Interviewer: How does a binder cover a surface where greasy side chains lie among positive charges and exposed backbone? That is the problem posed by this HTH deoR-type domain-containing protein from unclassified Lachnospiraceae.

The target sequence is: MDTAHRRMEIISILSAKGHVTMAELAWELEVSRRTIMNDIISLSYDYPVYTKPGGGGGVFITENYKPYCNTLTQTELETLCRLYGKSGGKEKEILSRIIHKYGADKLEI

The starting minibinder, 89 residues long, is: MTLEEMYEKYARLVIEEVREYLETGEGDILEIEEDEDDDDDVIFPTKNEGDVNIMGMYSRSENTLQFAVILFKDGRRFTNIQTINLDDQ

In silico complex, binder last:
Amino acid sequence: MDTAHRRMEIISILSAKGHVTMAELAWELEVSRRTIMNDIISLSYDYPVYTKPGGGGGVFITENYKPYCNTLTQTELETLCRLYGKSGGKEKEILSRIIHKYGADKLEI
Amino acid sequence: MTLEEMYEKYARLVIEEVREYLETGEGDILEIEEDEDDDDDVIFPTKNEGDVNIMGMYSRSENTLQFAVILFKDGRRFTNIQTINLDDQ
């Protein structure tokens, strides 16, 4: 299982269970806790994942996250923004709505 | 304080706490978990308190620290990820 597929599997598991431990993810995906933490750190750019320390802790995804709601990948967002810049009239309005509806969670700070 | 200034503040905190943990085995601000492998070559500094979440990984063999600082401000989530080599700090 390559890195991209493993990271998507982590999101799938979190979406289904709400939260899991790093040890559970490591066991299910047959990798080390180090690999899991590296994945979670990288995922934190695009997904609302977070960790809590201690005995009731682990890896969580925000309660209102929905995996089928429709976030654009970085490449998709960049492509739509480029097309938006070239567009006019009704097309520009529609592209603006798509970008705002599906790309807003990829804010860069 | 700007978001960038907040990231710099927490980055210094993470670096200092990891160094203190490596020297003394203790830290006051971050909870630090060790890898359960026999060699204990990786540690996981974390914090989840108030408007801040920090999740990190430090590798003893590479002397590198990778971490995310996640700030919750005005109902929004802001993320900064850094990778540093502690030899350069």

Designer: Nonpolar groups generally favor burial, while polar ones need partners to replace the water they lose. The starting binder approaches this site with a sheet of strands. Structures and outcomes alike are computed, with no assay behind them. Each step mutates the current lead, the best binder so far.

Interviewer: Does L3→R + E33→S + G56→S bind less or more avidly than the start?

Designer: Far less avidly, by prediction. Originally, binder L3 rests against target I109, E33 grazes target R33, P53 and G54, and G56 skims target M37 and I41. The variant has no reliable placement, so I cannot single out a culprit.

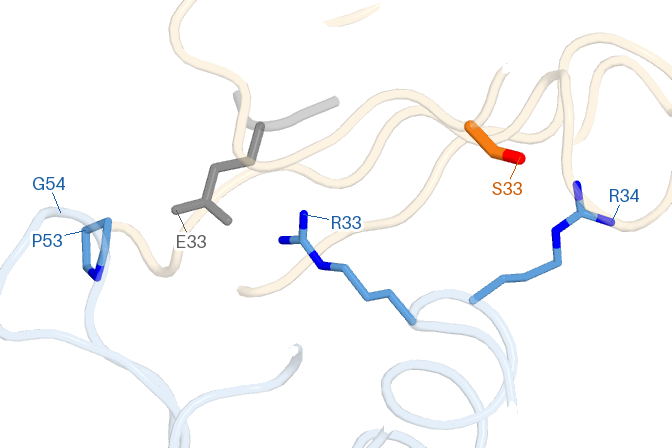
E33→S is shown near target R33, P53 and G54, with the old side chain gray, the new one orange and target residues blue. In every panel, a dashed line is a polar contact in that particular model; the text goes by what most predictions agree on, which may be fewer bonds.

Interviewer: Might E31→G be expected to bind more poorly?

Designer: No; predicted binding is similar. Position 31, in the binder's first strand, gives up its contact with target P53, while binder M55 picks up target S44. That glutamate seems dispensable here, but the start remains the current lead.

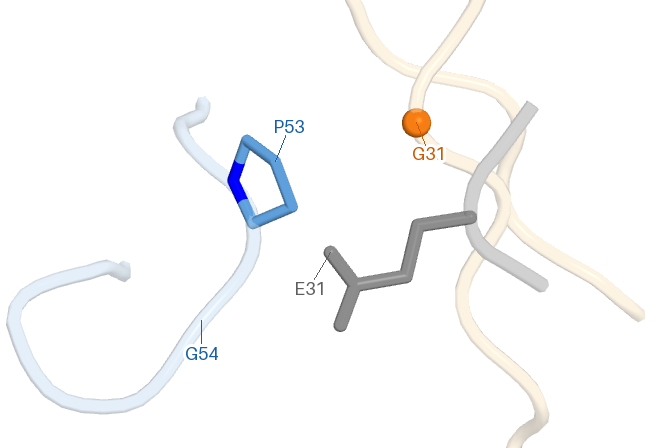
E31→G is shown beside target P53 and G54.

Interviewer: Does E33→S + I54→E + I81→F do anything to binding?

Designer: Yes, it greatly weakens predicted binding, leaving no dependable pose. Binder E33 and I54 make only glancing contacts, whereas I81 lies against target I41 and Y45. A ring may fit poorly there, though the new charge at 54 could also be responsible.

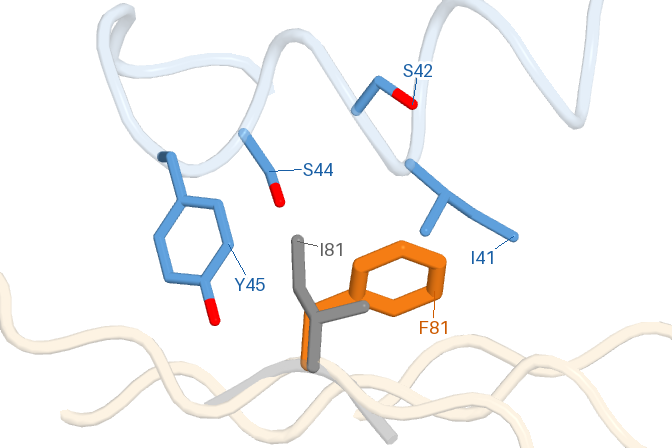
I81→F is shown with target I41 and Y45.

Interviewer: Does E33→Q + N53→A + M55→S damage the interface?

Designer: Yes, binding is expected to suffer badly, with no convincing complex. In the third strand, binder N53 hydrogen-bonds to the backbone of target T51, and M55 covers target I40, I41, Y50 and T51. Alanine lacks the amide and serine offers little nonpolar surface, so these losses plausibly outweigh the change at peripheral E33.

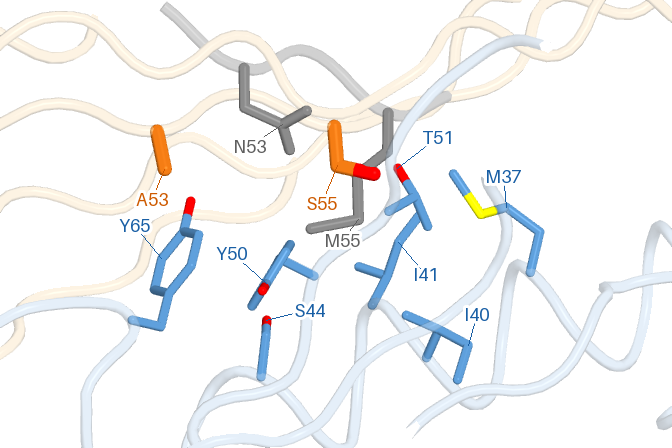
M55→S and N53→A are shown with target I40, I41, Y50 and T51.

Interviewer: Is F67→I + R77→V + T79→L harmful or helpful?

Designer: Very harmful, the prediction suggests, and the binder's position becomes uncertain. Binder F67 only brushes target I41, and T79 meets target S44 and Y45. Binder R77, however, hydrogen-bonds to the backbone of target S44, Y47 and V49. A valine side chain cannot, making it my main suspect, though it is not changed alone.

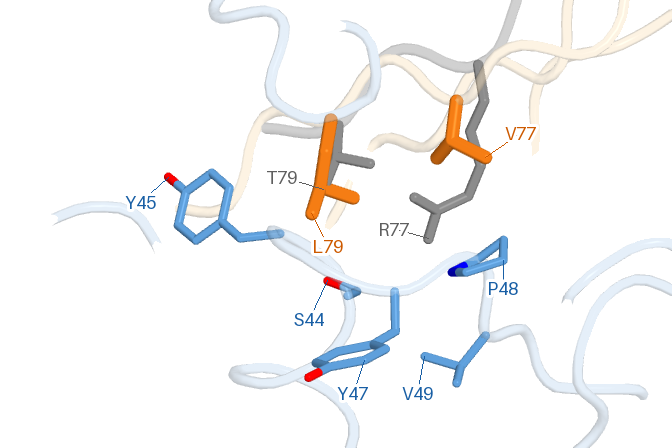
R77→V and T79→L are shown with target S44, Y45, Y47 and V49.

Interviewer: Does I81→W bind less or more avidly than the current lead?

Designer: Far less avidly, as modelled. This fifth-strand mutation alone is enough to lose a credible pose. Isoleucine fits against target I41 and Y45, and I infer that the large, rigid indole cannot use the same space.

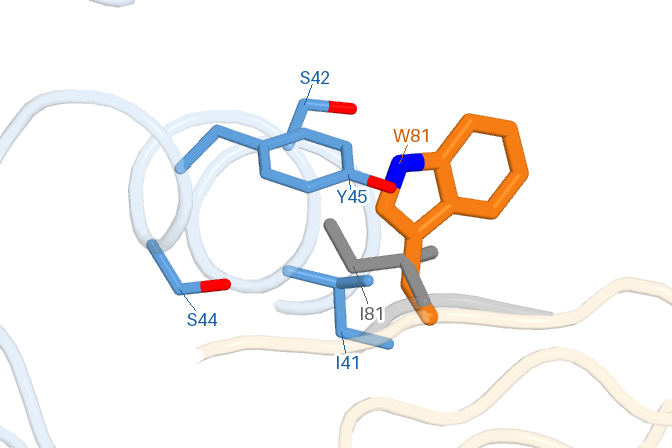
I81→W is shown with target I41 and Y45.

Interviewer: Might E31→L + E33→L + M55→E bind more poorly?

Designer: Yes, much poorer binding is expected, without a trustworthy placement. The binder loses two acids near target P53 and gains one where M55 covers target I40 and I41. Burying a charge against isoleucines is costly, a plausible cause that this combination cannot isolate.

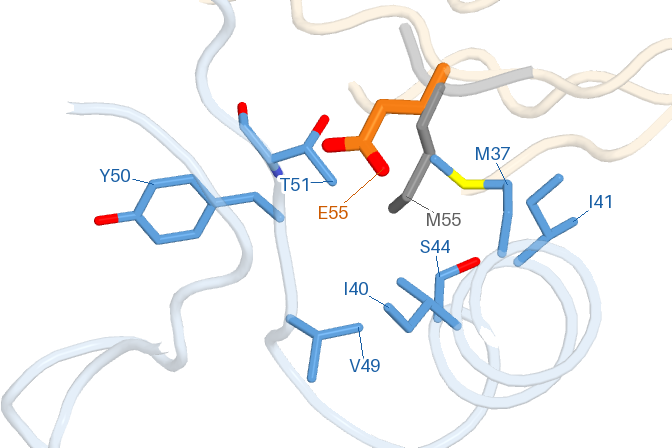
M55→E is shown among target I40, I41, Y50 and T51.

Interviewer: Does I43→F + P45→M + M57→Y change binding at all?

Designer: Yes, it greatly strengthens predicted binding, and all three carry forward. Two idle positions in the binder's second strand engage: F43 lies on target R33, R34 and M37, and M45 on target T51, K52 and P53. Binder Y57 keeps methionine's contacts with target R34, M37 and N38 and adds a hydrogen bond to N38. The pose shifts, bringing binder D40 into a salt bridge with target R34, while binder V42, F44 and Q66 lose some packing. Broader coverage probably helps, but the credit belongs to the set.

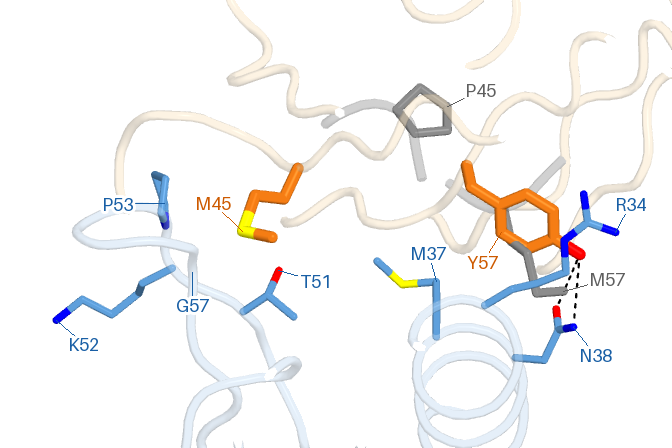
M57→Y and P45→M are shown with target R34, M37, N38, T51, K52 and P53.

Interviewer: Does F43→Y + M55→S + G56→W damage this interface?

Designer: Yes, computed binding suffers severely, and no clear pose emerges. Serine would shrink binder M55's cover over target M37, I40 and T51. Tryptophan adds bulk where glycine already skims target M37 and I41, and the ring at 43 gains a hydroxyl to accommodate. Any could contribute.

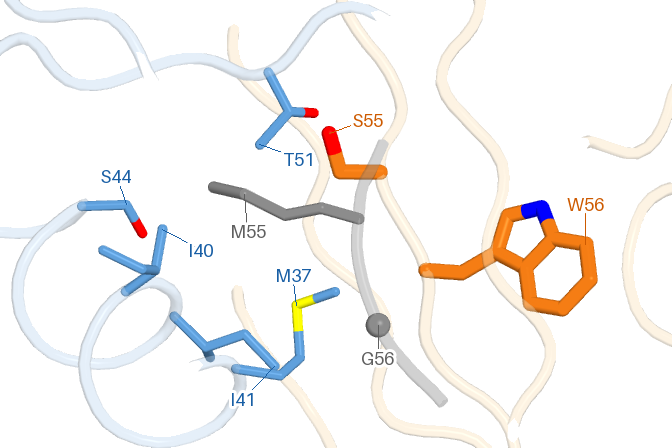
M55→S and G56→W are shown with target M37, I40, I41 and T51.

Interviewer: Is F43→L harmful or helpful?

Designer: Harmful, according to the prediction. Phenylalanine spans target R33, R34 and M37, while leucine scarcely reaches R33. Contacts elsewhere rearrange without making up the difference. Being hydrophobic seems insufficient here; a flat ring probably suits those long arginine and methionine side chains better.

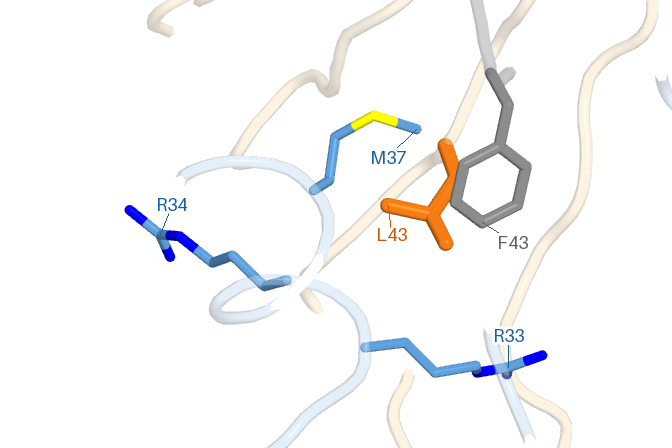
F43→L is shown with target R33, R34 and M37.

Interviewer: Does E31→L + Y57→W + I70→A bind less or more avidly?

Designer: Far less avidly, by prediction. Yet binder L31 still touches target P53, and W57 retains tyrosine's partners, including the hydrogen bond to target N38. Binder position 70 loses only faint contact with target S44 and V49. The contacts do not explain so large a drop.

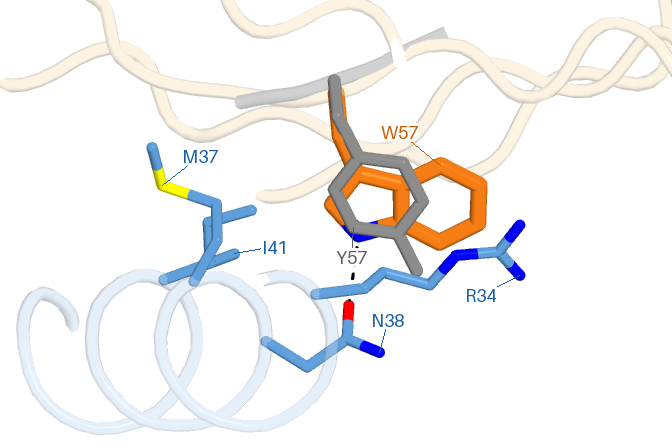
Y57→W is shown with target R34, M37 and N38.

Interviewer: Might G56→V + S59→W + Q66→V bind more poorly?

Designer: Yes, far poorer binding is expected, with no settled arrangement. In the current lead, S59 hydrogen-bonds to target R34, Q66 grazes target N38 and I41, and G56 sits close to target M37 and I41. Crowding or the loss of a polar partner could be responsible.

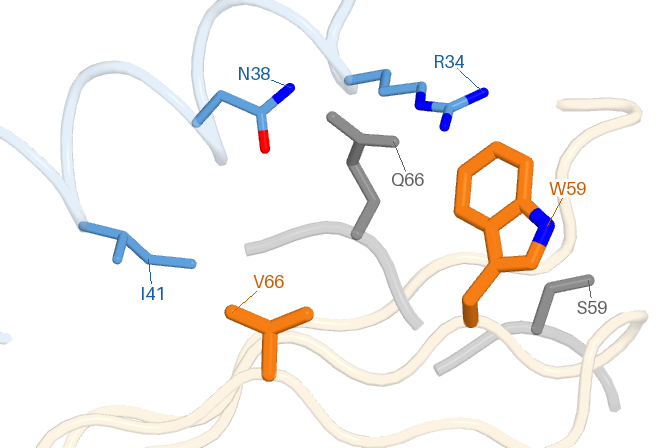
S59→W and Q66→V are shown with target R34, N38 and I41.

Interviewer: Does M55→F do anything to binding?

Designer: Yes, it strengthens predicted binding and joins the current lead. Phenylalanine keeps methionine's contacts with target M37, I40 and T51 and also reaches I41. As a lone mutation it earns the credit, probably because the ring fills this nonpolar patch more completely.

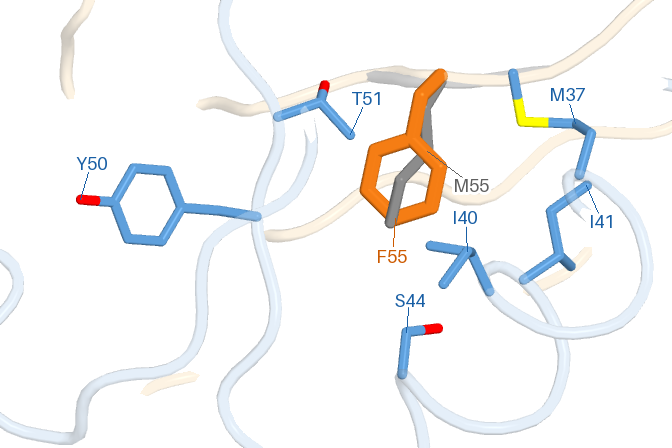
M55→F is shown among target M37, I40, I41 and T51.

Interviewer: Does E31→T + G56→M + Y57→K damage the interface?

Designer: Yes, modelled binding suffers greatly, and the binder cannot be placed with confidence. Lysine replaces a ring that covers target R34, M37 and N38, and its positive charge could repel that arginine. Methionine at 56 may crowd target M37 and I41, which glycine only skims. Binder E31's contact with target P53 already looks dispensable, so I suspect the other two mutations, without being able to separate them.

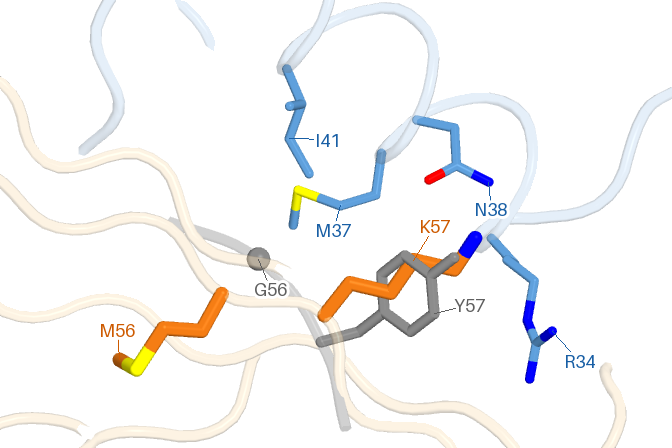
Y57→K and G56→M are shown with target R34, M37, N38 and I41.

Interviewer: Is F44→K + F72→M + R77→H harmful or helpful?

Designer: Very harmful, as computed. Binder H77 keeps the hydrogen bond to the backbone of target S44 but loses those to Y47 and V49. Binder position 72 trades target Y65 for P48, and position 44 loses its light touch on target M37. The pose shifts, and salt bridges to target R33 and R34 disappear. Histidine's shorter reach and fewer hydrogen-bond donors may be part of the cause.

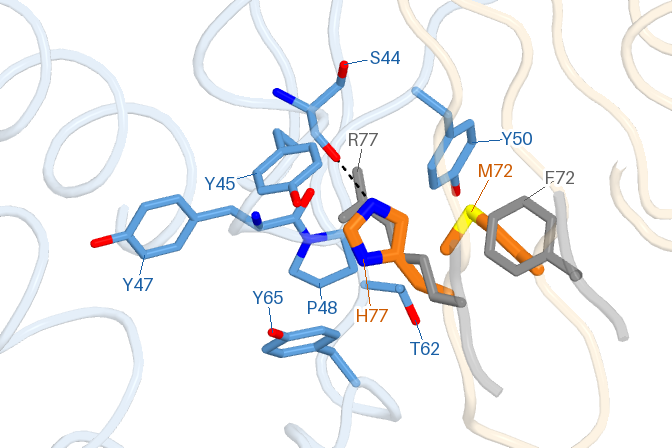
R77→H and F72→M are shown with target S44, Y47, P48 and Y65.

Interviewer: Does F43→Y + N48→F + F72→R bind less or more avidly?

Designer: Less avidly, the prediction says. Binder Y43 still lies on target R33 and M37, and it swaps packing against R34 for a hydrogen bond to that residue's backbone. Loop position 48 has no lasting contact before or after. Arginine at 72 gives up the ring's contact with target Y65, and binder G50 loses its backbone hydrogen bond to the same tyrosine. Letting go of Y65 may account for the decline, though the new hydroxyl could share the blame.

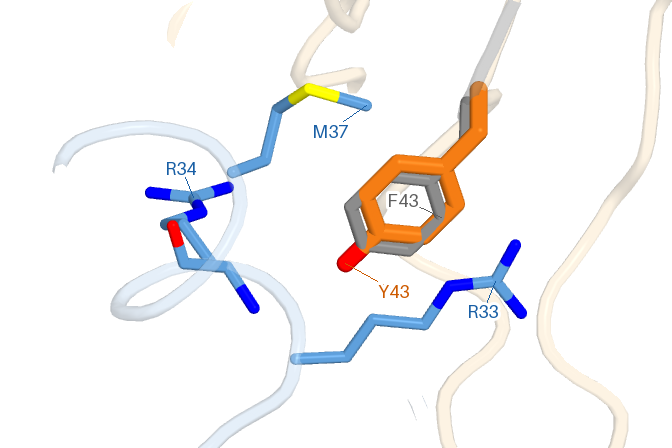
F43→Y is shown with target R33, R34 and M37.

Interviewer: Might D28→M + G50→E + R77→K bind more poorly?

Designer: Yes, poorer binding is expected. Binder K77 keeps the positive charge but bonds only to the backbone of target S44, losing Y47 and V49. Arginine's forked tip can address several backbone groups at once, so its shape may matter beyond its charge. However, binder loop position 50 also loses its bond to target Y65, and neighboring E49 its salt bridge to target K52. Position 28 stays out of contact.

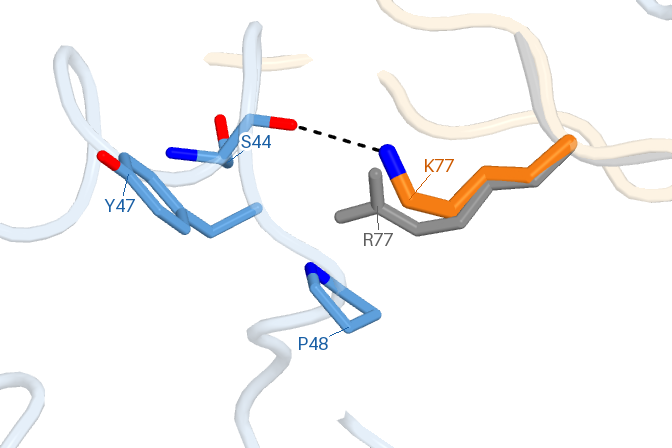
R77→K is shown with target S44, Y47 and P48.

Interviewer: Does E17→D + E36→P + T46→S do anything to binding?

Designer: Yes, it strengthens predicted binding, and all three enter the current lead. Binder position 17, in the helix, stays clear of the target, P36 now just brushes target R33, and S46 grazes target P53 as threonine does. Elsewhere, binder D35 settles against target R33 and F43 reaches target M22. Binder E33 exchanges a salt bridge with target R33 for a bond to the backbone of G54, and M45 leaves target K52. Proline may steady its loop, but the contacts offer no clear explanation.

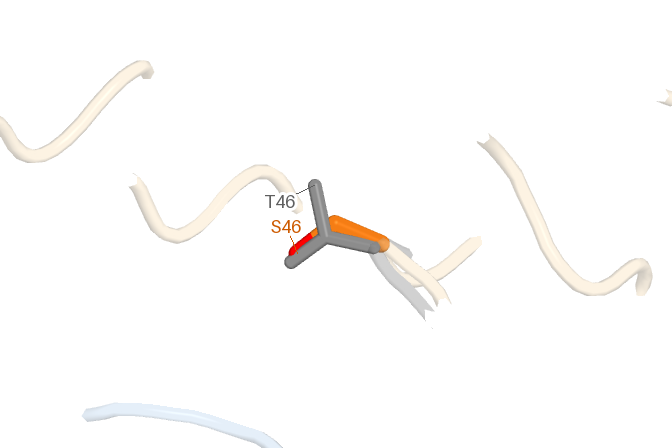
T46→S is shown, with no target residue near enough to be drawn.

Interviewer: Does D41→T + L65→V + F72→Y damage the interface?

Designer: No, predicted binding holds about level, and the current lead stays as it is. Binder T41 replaces a salt bridge to target R34 with a hydrogen bond, and binder position 65 makes no lasting contact either way. Y72 leaves target Y65 and P67 and only grazes Y50. Binder Q66 gains a bond to target N38, while E33 and S59 lose theirs. These trades may cancel, and packing against target Y65 seems not to be essential.

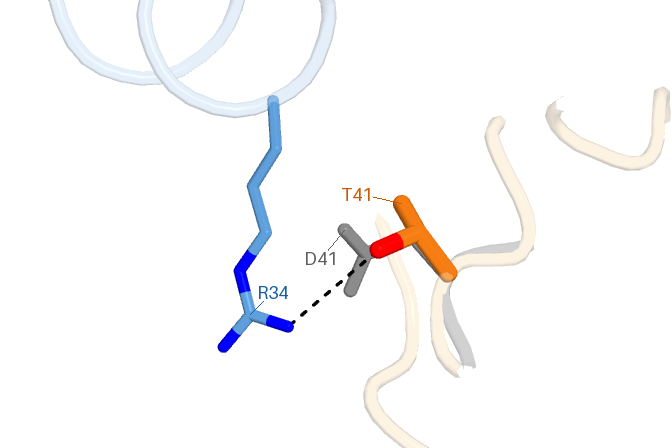
D41→T is shown beside target R34.

Interviewer: Which design is best overall?

Designer: The one carrying E17→D + E36→P + I43→F + P45→M + T46→S + M55→F + M57→Y. It is predicted to bind far better than the start, with a confidently modelled interface.

Its sequence is: MTLEEMYEKYARLVIEDVREYLETGEGDILEIEEDPDDDDDVFFMSKNEGDVNIFGYYSRSENTLQFAVILFKDGRRFTNIQTINLDDQ

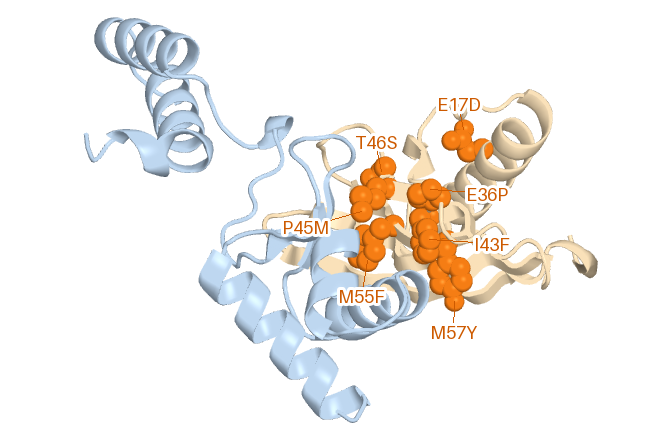
The whole final complex is shown with the target pale blue, the binder pale orange and the side chains that differ from the start as orange spheres.

Interviewer: What does this target want from a binder?

Designer: The predictions favor aromatic side chains over the target helix running through R33 and I41. The clearest cases are binder F43, which does better than leucine against target R33, R34 and M37, and F55, which does better than methionine against target M37, I40 and I41. Binder Y57, bonding to target N38, and M45, covering target T51 and P53, have support only as part of a set. At 81, isoleucine suits target I41 and Y45 far better than tryptophan.

Around that core, the favored design supplies polar partners: R77 and N53 for exposed target backbone, D35, D40 and D41 for target R33 and R34, and E49 for target K52. Binder positions 31 and 41 appear to allow some freedom.

The predictions argue against a small or charged residue at 55, lysine at 57, large rings at 81, and replacing G56 or R77. Apart from tryptophan at 81, those warnings come from combined mutations, so the blame on each remains an inference.